The target is an ATP-binding protein from an Actinomycetes bacterium, possibly a single domain of it.

Target sequence: MRFTYLLDGDARQLRDLRAELAIWADPATGVIDDLLIVTNELAANALIYGSPPIKVSLQAYQDSVRIQVTQSCPMTGTLPQLASPGGERGRGLLLVSALSKAWGWSFNGRQLVVWAVLALPGNLSQ

Starting minibinder: METPAEQVRREWRRLTGGRPITVDIRETEDPDTGRPVIHLAAKFDSEEEVNLYARLLAFVIRLLQ

Here is the predicted structure of the unmutated complex.
């Protein structure tokens, strides 16, 4: 089961993304808040540092969800700055790290993929 | 000749000053172009570690562009 959403650079789209994701995710899973938080932080980062089109995708597996944000990378040496809206510096990416089994980047010379994997409640390993 | 992944690992040692902060660094080949793809994965507990990881990403971007 897969979810996809395209961002065109308008930060107001984050609200629509969250609403669509909340419909897609089963509220009974027990991880919908974590999915919303992690997806929002990764998507917001791409809006700040990336170039449209920005593709948000979630793929559900039996015991996990892979969240993936794909973007064209800026060609300059601009360093990412990962902070939560209205929050403390660095908290956003620390939240991603705290809420996910794993997260990271993949770069192929043209596109940057930022990803996170969250465990689903039906799997009790932590 | 040093591979892209070896260059990324050397840069991480430089950024961390040799501290044992773990990053999984892997290299694959893009099946469409044959060019290297660098994959970074980690889990961090501090803002400093997150910032070092972001700097490593900037290095990877410059290396492969």
């Amino acid at each position: 089961m897969r979810f996809t959403y395209l961002l065109d650079g308008d930060a107001r789209q984050l609200r629509d993304l969250r609403a669509e994701l909340a419909i897609w995710a089963d509220p009974a899973t027990g991880v919908i808040d974590d999915l919303l938080i992690v997806t929002n932080e990764l998507a917001a980062n791409a809006l700040i540092y990336g170039s449209p089109p920005i593709k948000v995708s979630l793929q559900a597996y039996q015991d996990s969800v892979r969240i993936q944000v794909t973007q064209s990378c800026p060609m300059t040496g601009t360093l990412p700055q990962l902070a939560s809206p209205g929050g403390e510096r660095g908290r956003g990416l620390l939240l991603v790290s705290a809420l996910s089994k794993a997260w990271g980047w993949s770069f192929n010379g043209r596109q940057l993929v930022v990803w996170a994997v969250l465990a689903l409640p039906g799997n009790l390993s932590q | 000749m040093e591979t892209p992944a070896e260059q990324v690992r050397r840069e991480w040692r430089r950024l961390t000053g040799g501290r044992p902060i773990t990053v999984d660094i892997r290299e694959t080949e893009d099946p469409d172009t044959g060019r290297p793809v660098i994959h970074l994965a980690a889990k961090f507990d501090s803002e400093e570690e997150v910032n070092l990881y972001a700097r490593l990403l900037a290095f990877v971007i410059r290396l492969l562009q």

Every structure and binding outcome here is a computed prediction, not a laboratory measurement.

## Round 1: positions 41, 42, 58 and 61

The starting design is our first template, the best design so far. Its A41 touches target W115, A42 pairs backbones with W103, A58 touches L79, and I61 rests against C73 and F107. Is predicted binding better after A to L at position 41, A to R at 42, A to G at 58 and I to T at 61?

No, it is far worse, so the template stays. Binder G58 makes no lasting contact, and T61 reaches target L79 and F107 but not C73. Reduced hydrophobic contact may contribute, as may glycine's tendency to loosen helices.

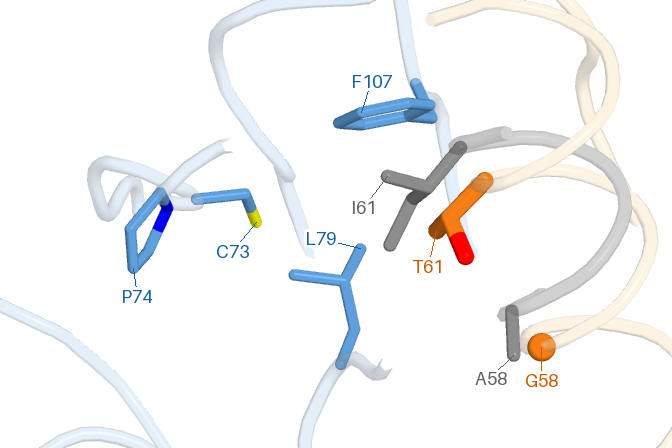
I to T at 61 and A to G at 58 near target C73, L79 and F107, with old side chains gray, new ones orange and target residues blue. Throughout, dashed lines are the polar contacts of just the one model drawn; the discussion ignores those that don't recur across predictions.

## Round 2: positions 39 and 50

Binder H39 hydrogen-bonds to target S106, and V50 lies against L93 and L94. Is a variant with H to L at position 39 and V to G at 50 predicted to bind more strongly?

No, it appears weaker and is dropped. Binder L39 still touches target S106 but cannot hydrogen-bond through its side chain, while G50 loses hold of the leucines. Either loss could be responsible.

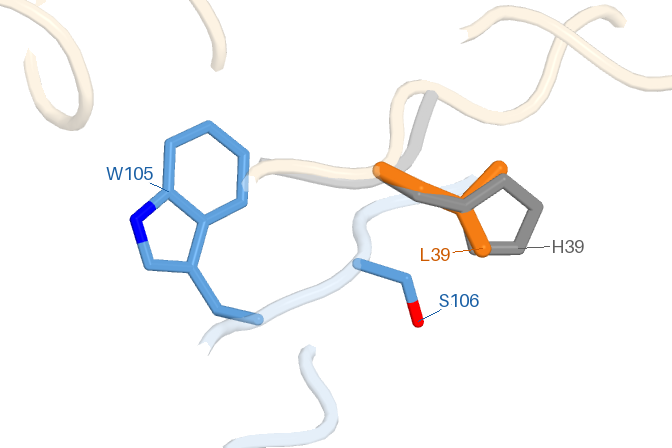
H to L at 39, beside target W105 and S106.

## Round 3: positions 44, 47, 53 and 54

Binder F44 hydrogen-bonds through its backbone to target S97, E47 grazes G90 and L94, Y53 lies against W103 and W105, and A54 has no stable contact. Is it true that F to L at position 44, E to L at 47, Y to F at 53 and A to R at 54 barely change predicted binding?

It is false: binding improves, and all four substitutions enter the template. Binder L44 and F53 preserve the old contacts, and L47 settles against target G90 and R91. Binder R54 touches target L93 and hydrogen-bonds to Y49 and the backbones of L82 and S84. Arginine's long reach plausibly helps, though the credit cannot be divided.

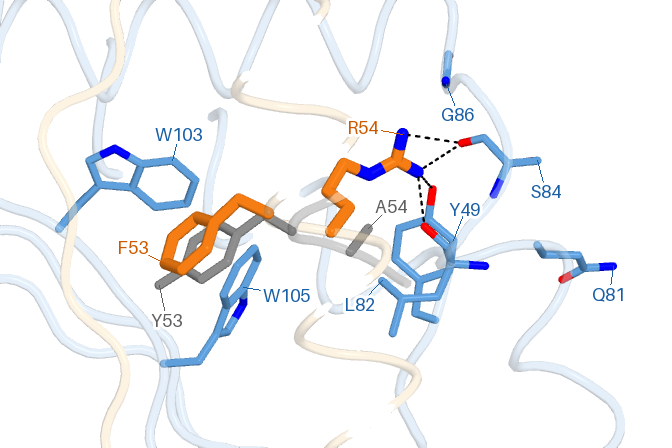
A to R at 54 and Y to F at 53, with target Y49, L82, S84, W103 and W105.

## Round 4: positions 41 and 54

Binder A41 sits against target W115, and R54 holds those new hydrogen bonds. If we change A to K at position 41 and R to H at 54, do we lose predicted affinity?

Yes, it falls, and we keep the template. Binder K41 still meets target W115, while H54 touches L82, L93 and W105 without hydrogen-bonding. Histidine may be too short to replace arginine, or lysine too large for its site.

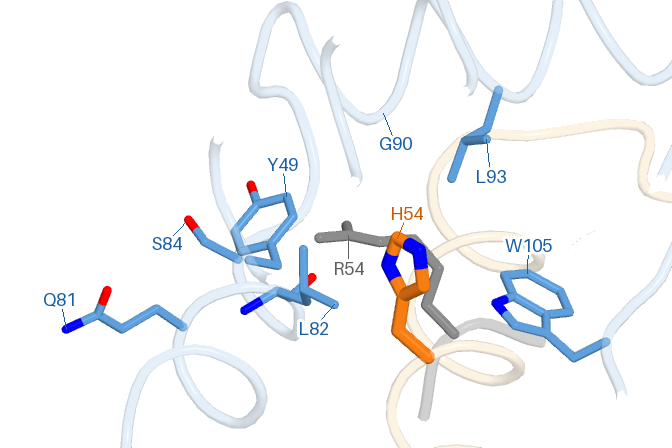
R to H at 54, among target Y49, L82, S84, L93 and W105.

## Round 5: positions 36 and 61

Binder P36 brushes target F107 and N108, while I61 nestles among C73, L79 and F107. Does modelled binding improve with P to D at position 36 and I to M at 61?

No, it worsens, and neither is kept. Binder D36 remains peripheral, M61 trades target L79 for P80, and binder R54 loses its bonds to the target backbone. Flexible methionine may seat the helix differently from branched isoleucine.

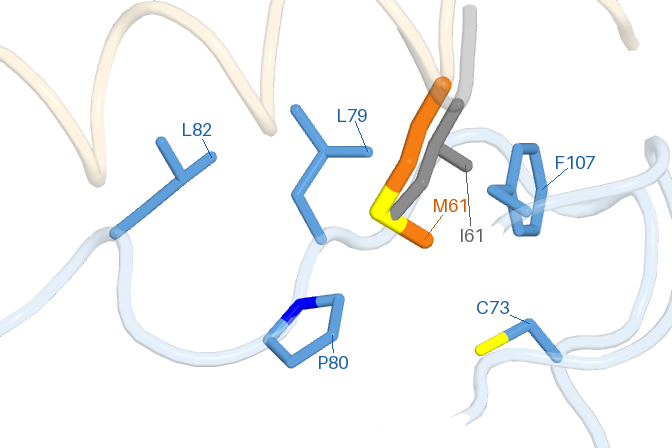
I to M at 61, near target C73, L79, P80 and F107.

## Round 6: positions 40, 47, 54 and 64

Binder L40 pairs with target W105, L47 touches G90 and R91, R54 bonds to Y49, L82 and S84, and L64 meets F107. Is stronger binding predicted with L to Y at position 40, L to V at 47, R to F at 54 and L to V at 64?

No, binding looks weaker, so the template stands. Binder Y40 and V64 retain their partners, but V47 only skims the target and F54 keeps just L93. Shorter reach at 47 and lost hydrogen bonding at 54 are plausible causes.

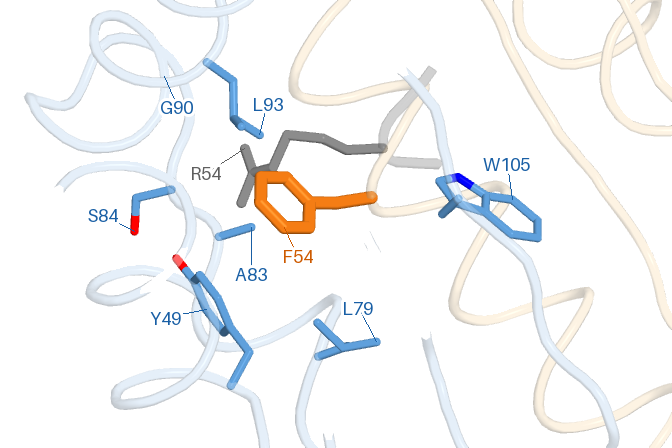
R to F at 54, with target Y49, S84 and L93.

## Round 7: positions 37 and 57

Binder V37 touches target N108, and L57 fits against L82, W105 and L112. True or false: V to F at position 37 and L to K at 57 have little effect on predicted binding?

False; it deteriorates, and both are discarded. Binder F37 adds contact with target S106 and F107, but K57 loses L82. Placing a charge in this hydrophobic patch probably costs more than the new ring gains.

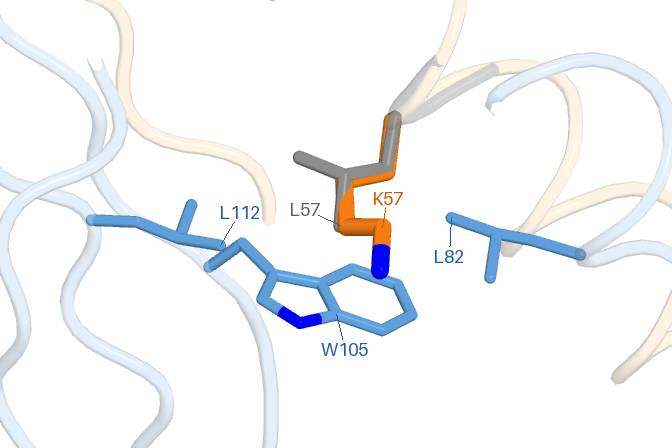
L to K at 57, against target L82, W105 and L112.

## Round 8: positions 41 and 46

Binder A41 rests on target W115, and S46 just reaches L94. Do we lose predicted affinity by changing A to G at position 41 and S to T at 46?

No, we gain it, and both join the template. Binder G41 only grazes target W103, G104 and W115, T46 remains marginal, and V50 now reaches target W103. Removing a side chain may let the binder settle closer, though the contacts do not establish this. Binder R54 loses its bonds to target Y49 and S84, so those seem dispensable.

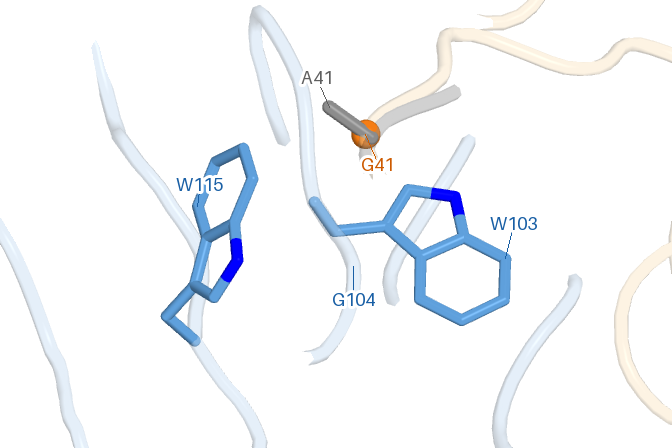
A to G at 41, facing target W103, G104 and W115.

## Round 9: positions 42, 54, 57 and 58

Binder A42 pairs with target W103. Binder R54 now bonds to the backbone of target Q81 and touches L82, L93 and W105; L57 meets L82, W105 and L112; and A58 touches L82. Is predicted binding better after A to V at position 42, R to K at 54, L to I at 57 and A to S at 58?

No, it is worse, and the template is retained. Binder V42 gains contact with target W103, but K54 and S58 hardly engage, and I57 keeps only W105. Shape seems to matter here, beyond charge or hydrophobicity alone.

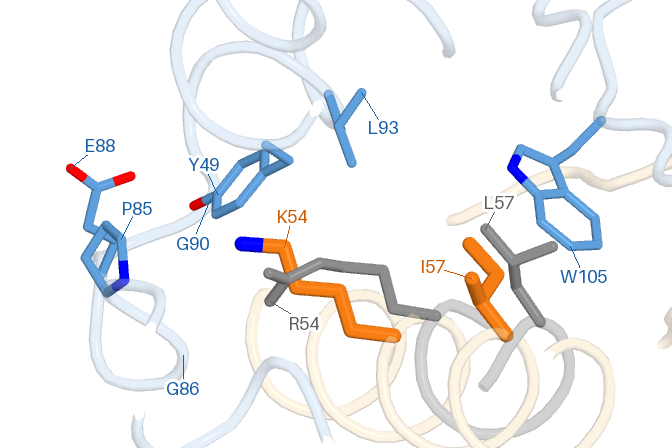
R to K at 54 and L to I at 57, near target Y49, G90, L93 and W105.

## Round 10: positions 39, 40, 53 and 61

Binder H39 bonds to target S106, L40 pairs with W105, F53 covers W103 through W105, and I61 touches C73, L79 and F107. Should we expect stronger binding from H to L at position 39, L to Y at 40, F to W at 53 and I to F at 61?

No, predicted binding is far weaker, and none is adopted. The variant has no reliable bound arrangement, so its contacts cannot explain the result. The larger aromatic side chains might overcrowd the interface.

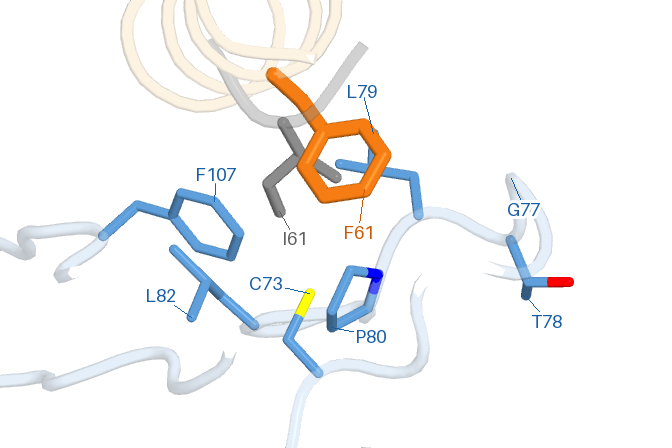
I to F at 61, with target C73, L79 and F107.

## Round 11: positions 32 and 55

Neither binder D32 nor R55 contacts the target consistently. Is it true that D to E at position 32 and R to Q at 55 leave predicted binding much the same?

It is true, and the template remains. Binder E32 stays clear, and Q55 merely brushes target A83. Both positions probably lie too far out to matter much.

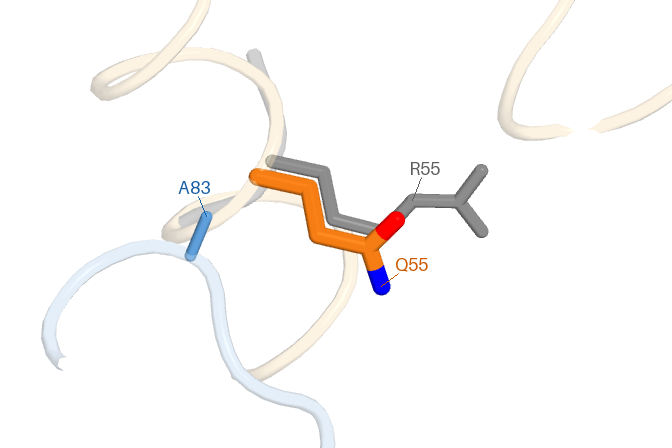
R to Q at 55, beside target A83.

## Round 12: positions 1 and 22

Binder M1 and T22 sit in loops without lasting target contact. If we change M to P at position 1 and T to P at 22, does predicted affinity drop?

No, it holds, but without a gain neither is carried forward. Neither proline engages the target, and these loops apparently tolerate the added rigidity.

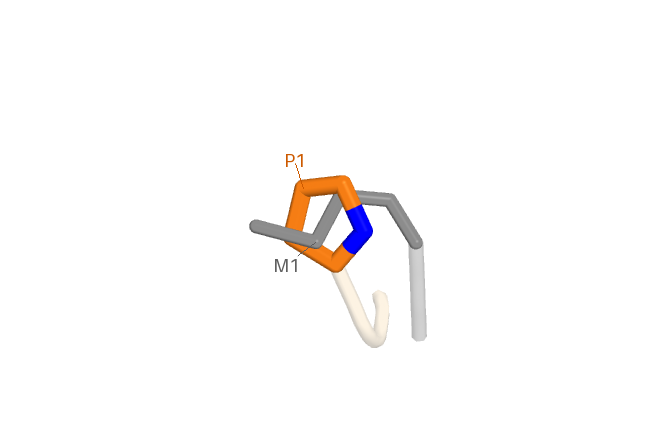
M to P at 1, with no target residue close enough to draw.

## Round 13: positions 41 and 65

Binder G41 skims target W103, G104 and W115, while Q65 bonds to the backbone of P74 and touches M75 and F107. Does computed binding improve with G to Y at position 41 and Q to D at 65?

No, it is far worse, and both are set aside. Binder Y41 presses on target W115, and binder V50 loses target W103. Binder D65, shorter and lacking glutamine's hydrogen-donating amide, only grazes target M75. Bulk at 41 may hold the proteins apart, consistent with the leucine and lysine variants, though none tests it alone.

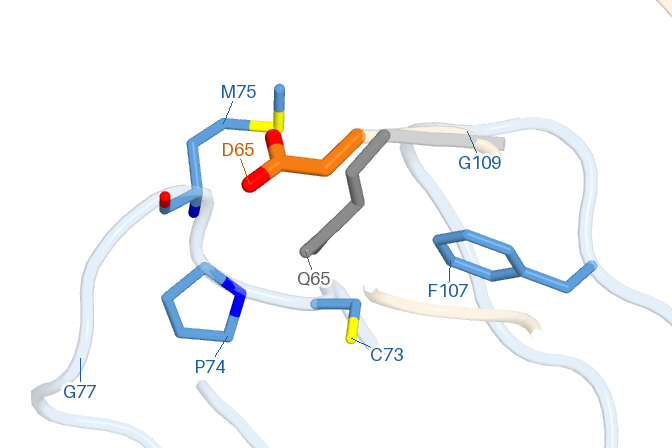
Q to D at 65, near target P74, M75 and F107.

## Round 14: positions 38 and 54

Binder I38 pairs backbones with target F107, and R54 spans Q81, L82, L93 and W105. Is a variant with I to L at position 38 and R to S at 54 predicted to bind more tightly?

No, it appears weaker, so the template holds. Binder L38 preserves the pairing, whereas S54 touches only target L82. Serine's short reach is the likelier cause.

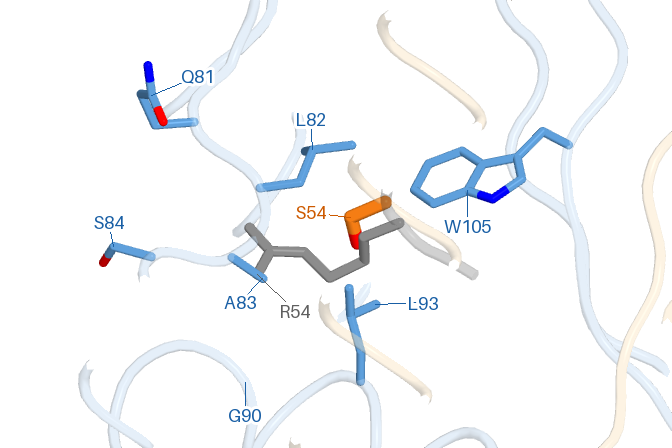
R to S at 54, among target Q81, L82, L93 and W105.

## Round 15: positions 40, 54, 61 and 64

Binder L40 lies on target W105, R54 bonds to Q81, and I61 and L64 share F107. True or false: predicted binding hardly changes with L to V at position 40, R to L at 54, I to S at 61 and L to S at 64?

False; it deteriorates sharply, and all are discarded. Binder V40 keeps its contacts, but L54 loses the hydrogen bond and S61 retains only target L79. Binder S64 still touches target F107, yet small, polar serines probably cover this hydrophobic patch poorly.

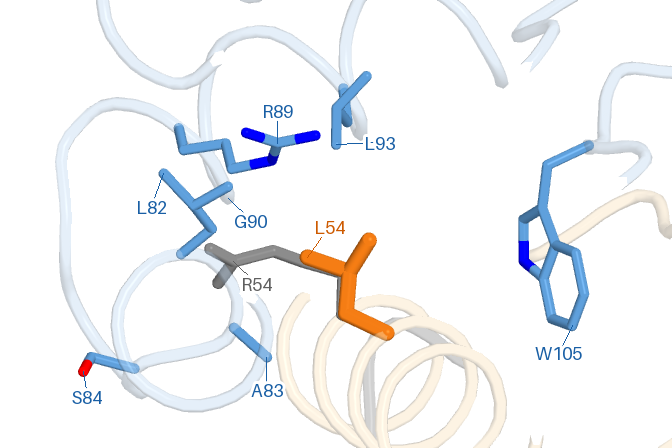
R to L at 54, with target L82, A83, L93 and W105.

## Round 16: positions 33 and 38

Binder T33 grazes target R110, and I38 pairs with F107. Would T to Q at position 33 and I to V at 38 cost predicted affinity?

No, it stays about level, and the template is unchanged. Binder V38 keeps the backbone pairing, and Q33 hydrogen-bonds to target R110. That bond may add little because water competes for exposed polar groups.

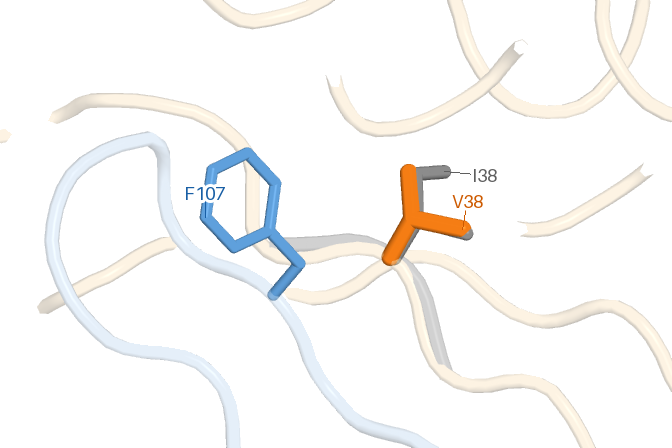
I to V at 38, beside target F107.

## What the predictions favor

The best design overall comes from round 8 and carries L44, L47, F53, R54, G41 and T46. Its interface is confidently modelled, and it is predicted to bind far better than the start.

Final minibinder: METPAEQVRREWRRLTGGRPITVDIRETEDPDTGRPVIHLGAKLDTLEEVNLFRRLLAFVIRLLQ

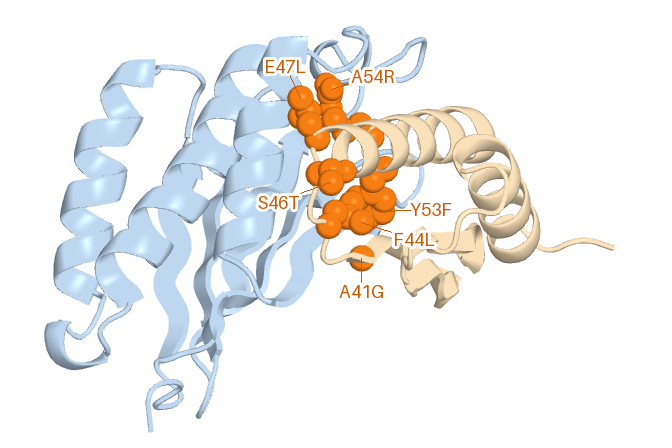
The final complex, with the target pale blue, the binder pale orange and side chains that differ from the start as orange spheres.

Because substitutions came in groups, individual preferences are inferences. The predictions favor a binder strand whose positions 38, 40 and 42 pair with the backbone of target F107, W105 and W103. Between them, binder position 39 suits a hydrogen-bonding partner for target S106, and 41 suits glycine.

Along the binder's helix, they favor hydrophobic side chains: L47 against target G90 and R91, V50 and F53 against W103, L57 against L82, W105 and L112, and I61 and L64 against F107. Arginine at binder position 54 and glutamine at 65 combine that close packing with hydrogen bonds to the target backbone.

The changes to avoid are bulk at binder position 41, glycine at 50 or 58, charge at 57, replacing R54 or I61, and shortening Q65.